Student: The target is the colanic acid/biofilm transcriptional regulator from Ferrimicrobium, possibly just one domain of it. Here is its sequence: MVKSNTVPLSHSAYVSIRSAIVSLAIEPGSFLLDRDIADLVGASRTPVREALARLEVEGWLESVPRKGYRVRLIDFGELPEVSEMIASLEAAAATRLAKTPNAVVFSMLRELNEQMVAGVEHENPDEFILLDDRFHRVLLGEAAHYPLSGGVYALLVDQLHRARLMMPPTVAEQDHHVNEHRLLILSMELGDSQAASLLSRSHRMRIVERLSRLMVQGHEADESAPAGQLIVPRPKSRMSLRRLRETRQEP
The binder is a 67-residue minibinder, and it starts out as: MTPEEKARADFDKLLEMLRSGEIKSENEFFDAVEEGLRSDSFETLSLLIEFVSDLDPDDFEEILRRR

Backbone model:
């Protein structure tokens, strides 16, 4: 038997489906059946079923008796807890960089921040969010390279990323976010570990505070919506064939 | 004057410059904070962080609108 793939088919399917969920190519509330996905990617149902089960364990899907898996709606009640975990990891990384300054890392962070500034003029908040995720991954540094810490961090960030795509930042919010990056880099460069930690934490938590505020405003406008676990449903639609094919052909 | 009181005074001065139009934008406000810290004109950023962190995008938009 020819070893034409070095990665298990279940892992390849898992990565493709997760990427599509995170990018909203597969919308919250969509139903996924192993046969439909298997047909789409040209694979057997066994590795697809394994991938779907893993996605359920990780909190992306929920099992619905006799209907298969449903992409979980975004739980805005959980996002503050997710954001606190992210903020703790990033504050530790910022503290380390303030204690052991690294000019190469600061240069990379500044370059990304300059790209974000230029991107604000493009009025493309999805691009802004992607660049911001890259900024924070560079900030996390060595922890992003280890399987456990990098994997936990990526899962947390992906949950927040999906929510940010649903409610993207305004131009004013993007400008302010970039300015917070400037002070964070400066605090690390000056060796002020207390400022670096506080700025990193405050900066990350502002994202979820904004999302929470927007959900409260939306709830007040629609009094039929339950508070605390507001569901941001999208119309059910067939799974995007183009999006899944693009994910499997990355780049 | 305590370091915290000095940090507050430095912050209030920058905020007043923003309100008066002497500092013209949020970007210029952050330029002034950065310049002050690099020139040793202000206390460490740790002492200023509470005050700077309380300003959000809506605060800047309102200050600039009222000028």
Where does it sit?

Tutor: Binder residues are numbered up to 67, and every target residue I name is above 100. The target's site is mostly helical. Leu183, Leu186, Leu190, Leu198 and Leu199 give it a greasy core, while His176, Asn179, Arg182 and the loop residue Asp192 offer charge and hydrogen bonds. The binder covers it with helices 2, 3 and 4. No laboratory measurement stands behind any of this: structures and binding outcomes alike are computed.

Student: The first candidate changes glutamate 26 to asparagine, phenylalanine 30 to isoleucine and proline 57 to histidine. Glu26, on helix 2, hydrogen-bonds His176 and Asn179; Phe30, also on helix 2, packs against Asn179 and Leu183; Pro57, on helix 4, sits against Ala172, Glu173 and His176. Is this a worse binder than the starting design?

Tutor: Yes, it is predicted to bind far worse, so the start remains the current lead. Asn26 only grazes Asn179, while Ile30 and His57 largely keep their neighbours. Asparagine is shorter than glutamate, which may be why the hydrogen bonds go, but three substitutions share the blame.

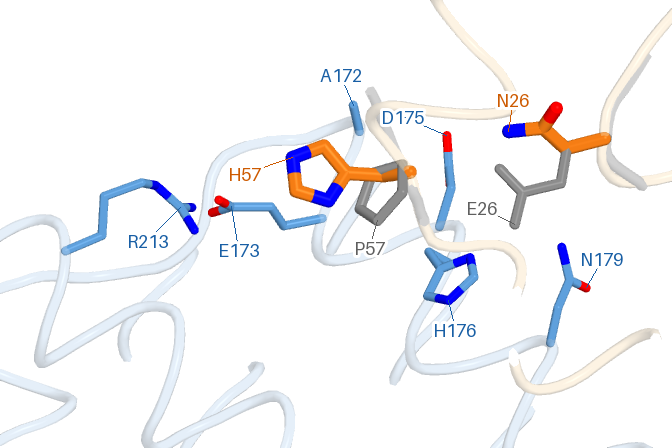
Old side chains are gray, new ones orange and target residues blue in this close-up of proline 57 to histidine and glutamate 26 to asparagine, near His176 and Asn179. In every panel, a dashed line is a polar contact in that particular model; only those that persist from model to model count as bonds in the text.

Student: Next, from the same lead: phenylalanine 30 to threonine, aspartate 31 to tryptophan and serine 46 to tyrosine. Asp31 makes a salt bridge with Arg182. Ser46, on helix 3, hydrogen-bonds Asp192 and the backbone of Ala195, and packs on Gln194. Would you keep this variant or drop it?

Tutor: Drop it; predicted binding suffers badly. The binder is modelled in a different pose, where Thr30 and Trp31 have no steady contact and Tyr46 lies against Arg206 and Glu209. Tyrosine is far bulkier than serine, so it may not fit the original spot, though the other two could equally be at fault.

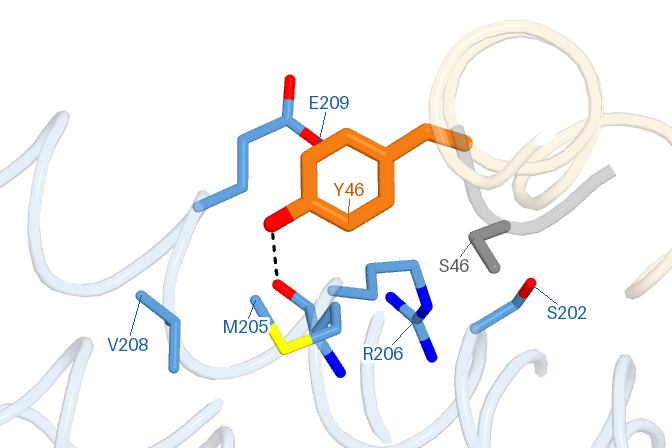
Close-up of serine 46 to tyrosine, with the old binder laid onto the new pose, near Arg206 and Glu209.

Student: Hey, asparagine 27 to threonine, glutamate 34 to methionine and leucine 37 to glycine, all on helix 2: good idea or bad idea for binding? Asn27 hydrogen-bonds Asn179, Glu34 pairs with Arg182 and packs on Leu186, and Leu37 also packs on Leu186.

Tutor: Bad idea; predicted binding drops a long way. The model can't settle on a placement for this candidate, so there are no new contacts to trust. Methionine carries no charge to pair with Arg182, which may contribute.

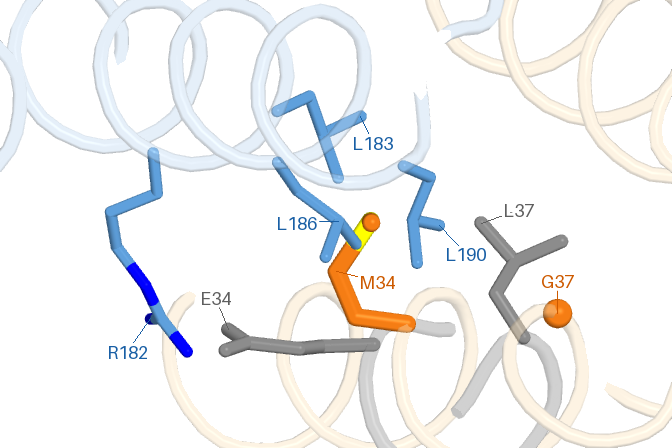
Close-up of glutamate 34 to methionine and leucine 37 to glycine, with the variant laid onto the earlier design's pose, near Arg182 and Leu186.

Student: I need a binder at least as good as the current lead. Does this one clear that bar: arginine 38 to tyrosine, proline 57 to histidine, glutamate 61 to isoleucine? Arg38, late in helix 2, packs on Leu186 and pairs with Glu189, though Arg110 is close by with the same charge. Pro57 is as before, and Glu61 on helix 4 packs on Ala172.

Tutor: No, it is predicted to fall short, by a clear margin. Tyr38 finds no steady contact, His57 keeps Glu173 and His176 but loses Ala172, and Ile61 merely brushes Ala172. Neutral tyrosine can't replace arginine's charge pairing with Glu189, a plausible part of the loss.

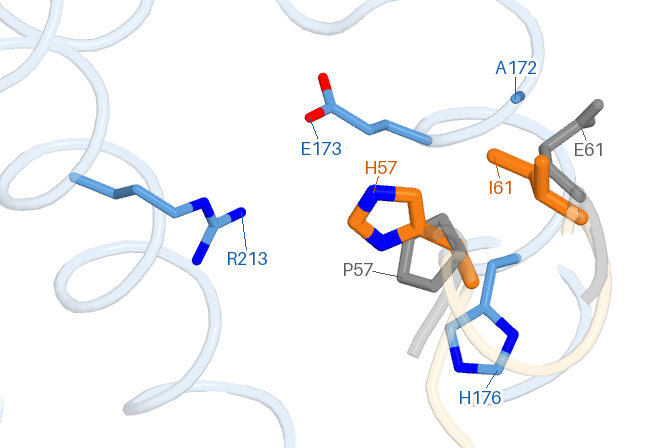
Close-up of proline 57 to histidine and glutamate 61 to isoleucine, near Ala172, Glu173 and His176.

Student: Would ordering glutamate 34 to leucine, leucine 45 to histidine and serine 53 to alanine give me a better binder than I have now? Glu34 still has its Arg182 salt bridge, Leu45 on helix 3 packs on Ser187 and Ala195, and Ser53 reaches Arg206 through a backbone hydrogen bond.

Tutor: No, an equivalent binder is expected, so the lead stays put. Leu34 packs on Arg182, Leu183 and Leu186; His45 has only light contact with Leu190 and Asp192; Ala53 keeps the backbone bond. Leucine's greasy contacts may make up for the lost charge pair.

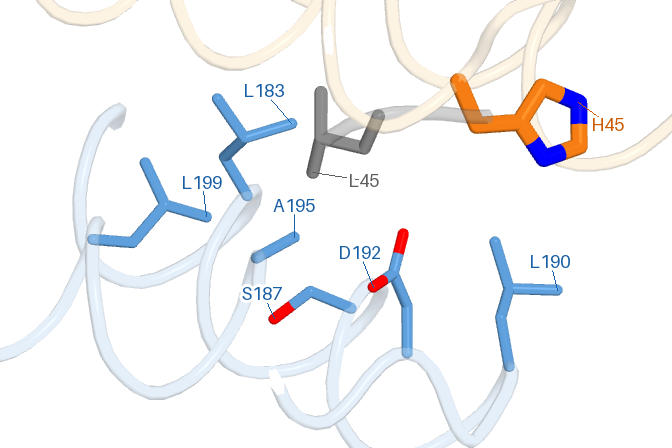
Close-up of leucine 45 to histidine, near Ser187, Leu190, Asp192 and Ala195.

Student: Now leucine 37 to glycine, leucine 45 to phenylalanine and serine 46 to threonine. The old residues touch Leu186; Ser187 and Ala195; and Asp192, Gln194 and Ala195, respectively. Is this a worse binder than the current lead?

Tutor: No, it is predicted to bind better, and all three substitutions carry forward in a new lead. Gly37 barely meets Leu190, and Phe45 packs on Ser187. Thr46 keeps a hydrogen bond to Asp192 and packs on Gln194 and Ala195. Nearby, Phe42 now packs on Gly191. Phenylalanine's larger greasy surface may help, but nothing separates the three.

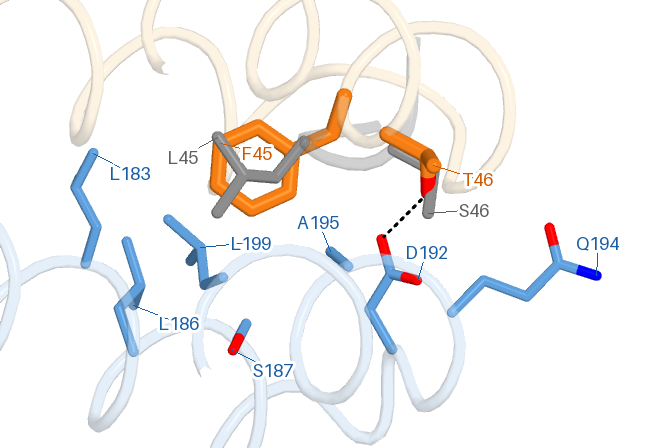
Close-up of leucine 45 to phenylalanine and serine 46 to threonine, near Ser187, Asp192, Gln194 and Ala195.

Student: From that lead, take arginine 38 to isoleucine, leucine 55 to tyrosine and proline 57 to asparagine. Arg38 packs on Leu186, Leu55 in the loop before helix 4 lightly touches His176 and Arg206, and Pro57 packs on Glu173 and His176. Keep or drop?

Tutor: Drop it; a severe loss of binding is predicted. No trustworthy placement emerges, so contacts can't say which substitution does the damage. Isoleucine does remove a positive charge, one possible factor.

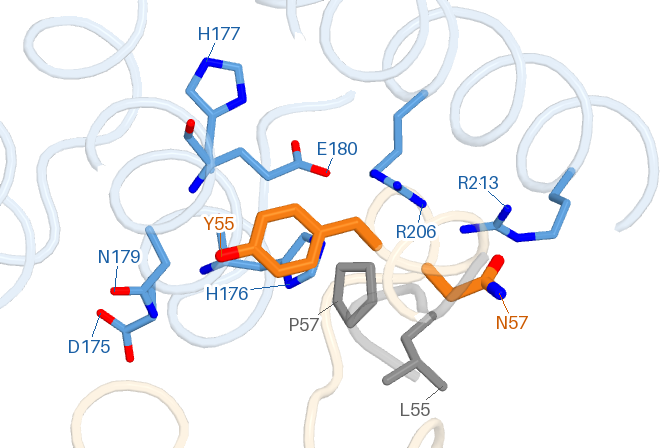
Close-up of proline 57 to asparagine and leucine 55 to tyrosine, with the variant laid onto the earlier design's pose, near His176 and Arg206.

Student: Hey, threonine 46 to valine, glutamate 50 to proline and valine 52 to threonine, all on helix 3: good or bad idea? Thr46 has its Asp192 hydrogen bond, Glu50 packs on Leu198, and Val52 skims Leu183.

Tutor: Bad idea; affinity is predicted to fall sharply. Val46 packs on Asp192 without the hydrogen bond, Pro50 still meets Leu198, and Thr52 packs on Leu183. With so much contact kept, the likelier trouble is proline, which generally disrupts a helix.

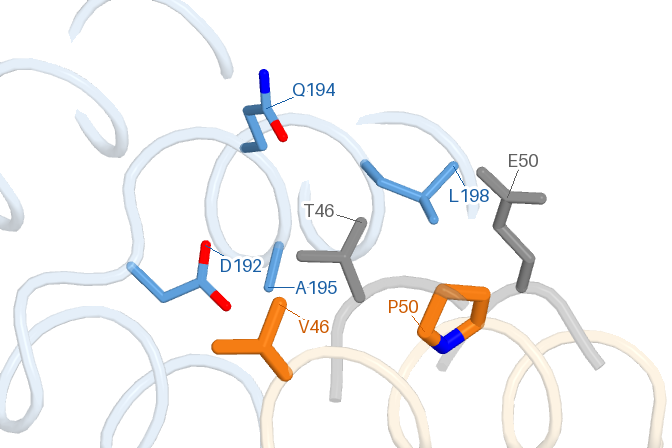
Close-up of threonine 46 to valine and glutamate 50 to proline, near Asp192, Gln194 and Leu198.

Student: Does this candidate at least match the lead: glutamate 26 to aspartate, phenylalanine 30 to methionine, aspartate 58 to glutamate? Glu26 bonds His176 and Asn179, Phe30 packs on Asn179 and Leu183, and Asp58 on helix 4 just touches Arg213.

Tutor: No, it is predicted to fall far short. The modelled pose is a different one: Asp26 and Glu58 hold nothing steadily, and Met30 lies on Leu198 and Arg201. Aspartate keeps the charge of glutamate but is shorter, which may weaken the grip at His176.

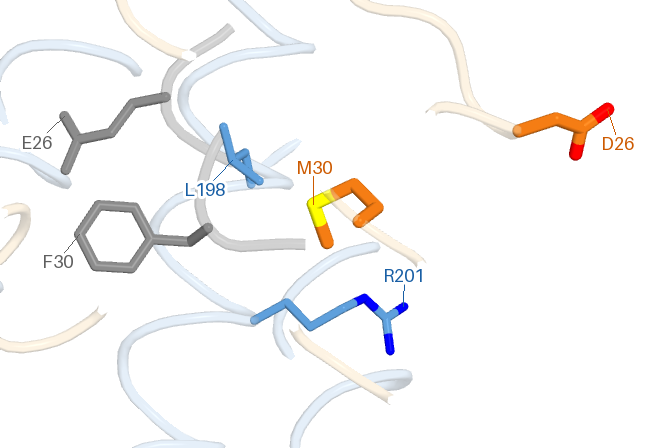
Close-up of phenylalanine 30 to methionine and glutamate 26 to aspartate, with the old binder laid onto the new pose, near Leu198 and Arg201.

Student: Would ordering arginine 38 to leucine, phenylalanine 60 to valine and glutamate 61 to tyrosine give me a better binder? Arg38 packs on Leu186, while Phe60 and Glu61 on helix 4 cover His176 and Ala172.

Tutor: No, a much worse binder is predicted. Again the model commits to no placement, leaving no new contacts to read. Valine is smaller than phenylalanine and not aromatic, so it may cover His176 poorly.

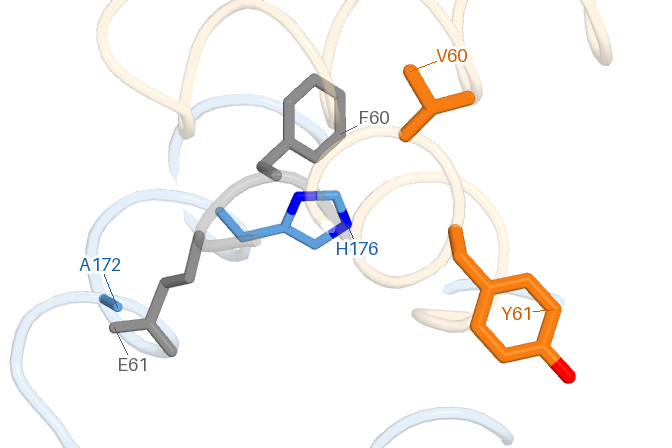
Close-up of glutamate 61 to tyrosine and phenylalanine 60 to valine, with the variant laid onto the earlier design's pose, near Ala172 and His176.

Student: Consider glutamate 34 to aspartate, phenylalanine 45 to tyrosine and aspartate 58 to glutamine. Glu34 pairs with Arg182 and packs on Leu183 and Leu186, Phe45 packs on Ser187, and Asp58 brushes Arg213. Is it a worse binder than the lead?

Tutor: Yes, much worse by prediction. Yet Asp34 keeps the salt bridge and its Leu186 contact, and Gln58 brushes Arg213 as before. Tyr45 touches several residues around Ser187, all lightly. Those contacts don't really explain so large a drop.

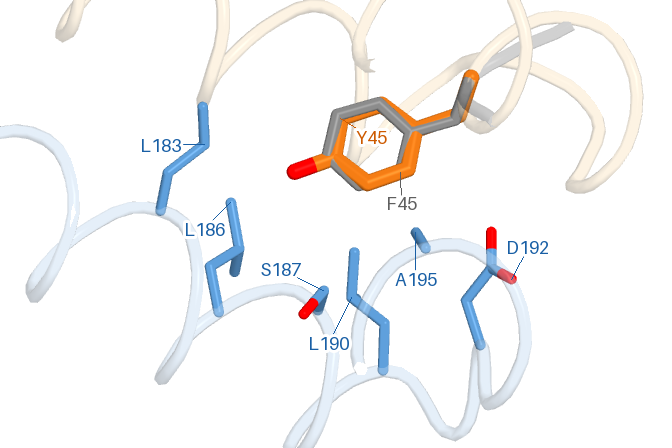
Close-up of phenylalanine 45 to tyrosine, with the old binder laid onto the new pose, near Leu186, Ser187 and Leu190.

Student: Asparagine 27 to glycine, phenylalanine 45 to valine and leucine 55 to glutamate: keep or drop? Those residues hydrogen-bond Asn179, pack on Ser187, and graze His176 and Arg206.

Tutor: Drop it; binding is predicted to suffer heavily. The pose shifts. Gly27 has only a backbone hydrogen bond, to Arg182; Val45 packs on Leu190, and Glu55 just grazes Arg206. Glycine has no side chain with which to hold Asn179, a likely contributor.

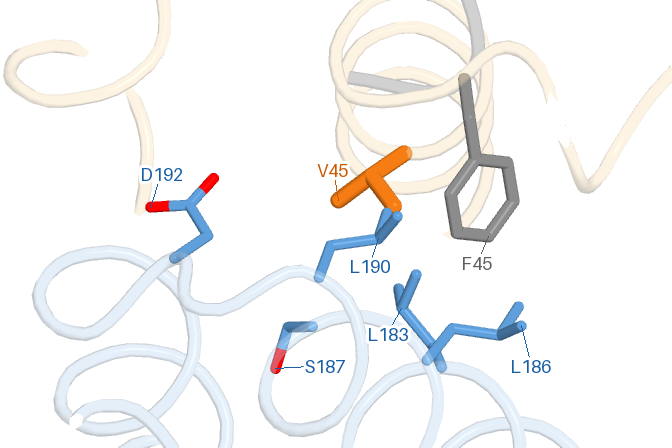
Close-up of phenylalanine 45 to valine, with the old binder laid onto the new pose, near Ser187, Leu190 and Asp192.

Student: Hey, glutamate 26 to aspartate, valine 33 to alanine and arginine 38 to isoleucine: good or bad idea? All three are on helix 2, with Glu26 at His176 and Asn179, Val33 on Leu183 and Arg38 on Leu186.

Tutor: Bad idea; predicted binding drops steeply. The binder is placed differently, and none of the three new residues has a steady contact. Alanine offers less greasy surface than valine, which may loosen the hold on Leu183, but the substitutions can't be told apart.

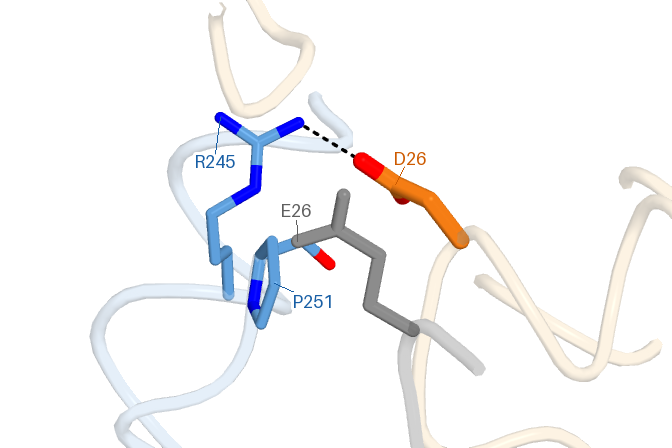
Close-up of glutamate 26 to aspartate, with the old binder laid onto the new pose, near Arg245 and Pro251.

Student: Does phenylalanine 30 to tyrosine, with aspartate 31 to threonine and glutamate 50 to arginine, clear the bar of the current lead? Phe30 packs on Asn179 and Leu183, Asp31 pairs with Arg182, and Glu50 packs on Leu198.

Tutor: Yes, it is predicted to match it, without surpassing it, so the lead is unchanged. Tyr30 keeps both neighbours, Thr31 swaps the salt bridge for a hydrogen bond to Arg182, and Arg50 still packs on Leu198. Tyrosine preserves the aromatic ring, which probably explains the easy exchange at 30.

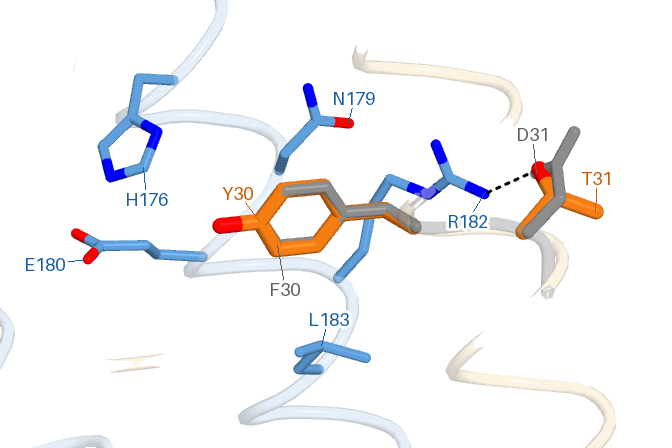
Close-up of phenylalanine 30 to tyrosine and aspartate 31 to threonine, near Asn179, Arg182 and Leu183.

Student: Would ordering glutamate 26 to glutamine, isoleucine 49 to valine and proline 57 to alanine give me a better binder? Glu26 has its bonds to His176 and Asn179, Ile49 on helix 3 packs on Leu183 and Leu199, and Pro57 packs on Glu173 and His176.

Tutor: Yes, a better binder is predicted, and these three join the earlier three in a new lead. Gln26 hydrogen-bonds Asn179 and the backbone of His176, Val49 keeps Leu199 only, and Ala57 packs on Ala172 as well as Glu173 and His176. Glutamine is about as long as glutamate, so it can plausibly keep the same reach; credit stays shared.

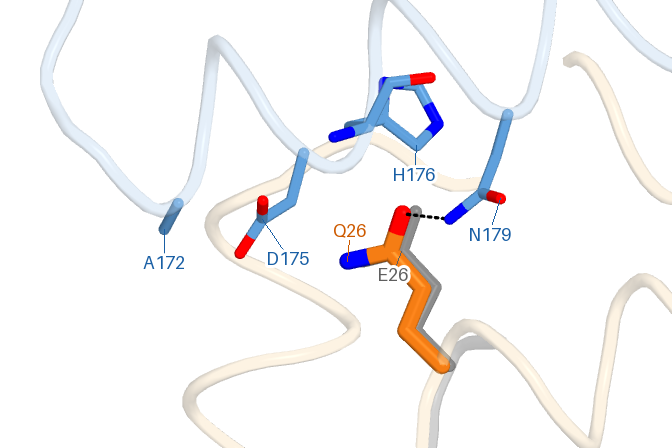
Close-up of glutamate 26 to glutamine, near Asp175, His176 and Asn179.

Student: And glutamine 26 to glutamate, phenylalanine 30 to leucine, glycine 37 to leucine? Gln26 has the bonds you just described, Phe30 packs on His176, Asn179 and Leu183, and Gly37 barely touches Leu190. Is that a worse binder than the lead?

Tutor: Yes, far worse by prediction. Glu26 still bonds His176, Leu30 keeps only Asn179, and Leu37 just brushes Leu186. Leucine lacks the aromatic ring, which may cost contact at 30, though the three changes came together.

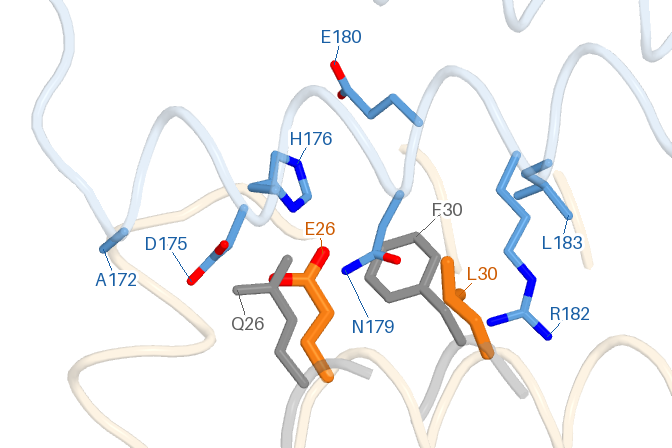
Close-up of glutamine 26 to glutamate and phenylalanine 30 to leucine, near His176, Asn179 and Leu183.

Student: So which design ends up best?

Tutor: The one carrying glutamine 26, glycine 37, phenylalanine 45, threonine 46, valine 49 and alanine 57, which is predicted to bind better than the start. Its sequence is: MTPEEKARADFDKLLEMLRSGEIKSQNEFFDAVEEGGRSDSFETFTLLVEFVSDLDADDFEEILRRR

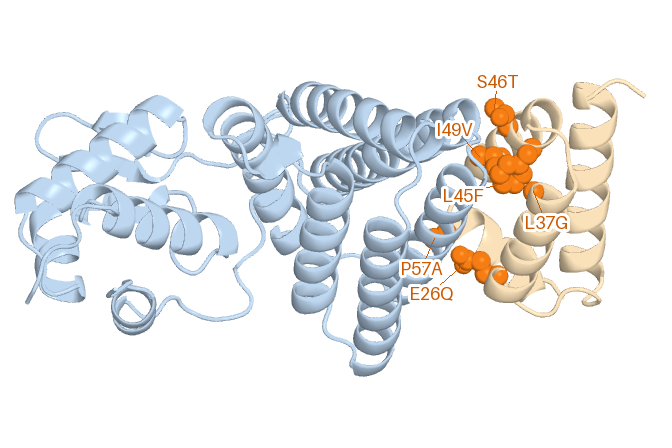
The whole final complex, with the target pale blue, the binder pale orange and the side chains that differ from the start shown as orange spheres.

Student: What does this target want from a binder, then?

Tutor: On helix 2, the predictions favor a long side chain at 26 that can hydrogen-bond around His176 and Asn179; glutamine is in the best design, and the shorter aspartate and asparagine appear only in losing candidates. They favor asparagine at 27 and an aromatic at 30, where tyrosine is tolerated but isoleucine, threonine, methionine and leucine all come with losses. Near Arg182, aspartate or threonine serves at 31, and glutamate or leucine at 34. Arginine looks worth keeping at 38, since every neutral replacement tried sits in a losing candidate.

On helix 3, they favor phenylalanine at 45, threonine at 46 to hydrogen-bond Asp192, and a small greasy residue at 49 against Leu199. On helix 4, small alanine suits 57, where histidine and asparagine fare poorly, and Phe60 and Glu61 are best left alone.

What to avoid is proline at 50, bulk at 46, and shortened side chains at 26. Glycine at 37 remains unclear, appearing in both a winner and a loser. Because substitutions always came in threes, treat each of these as a lean, not a proof.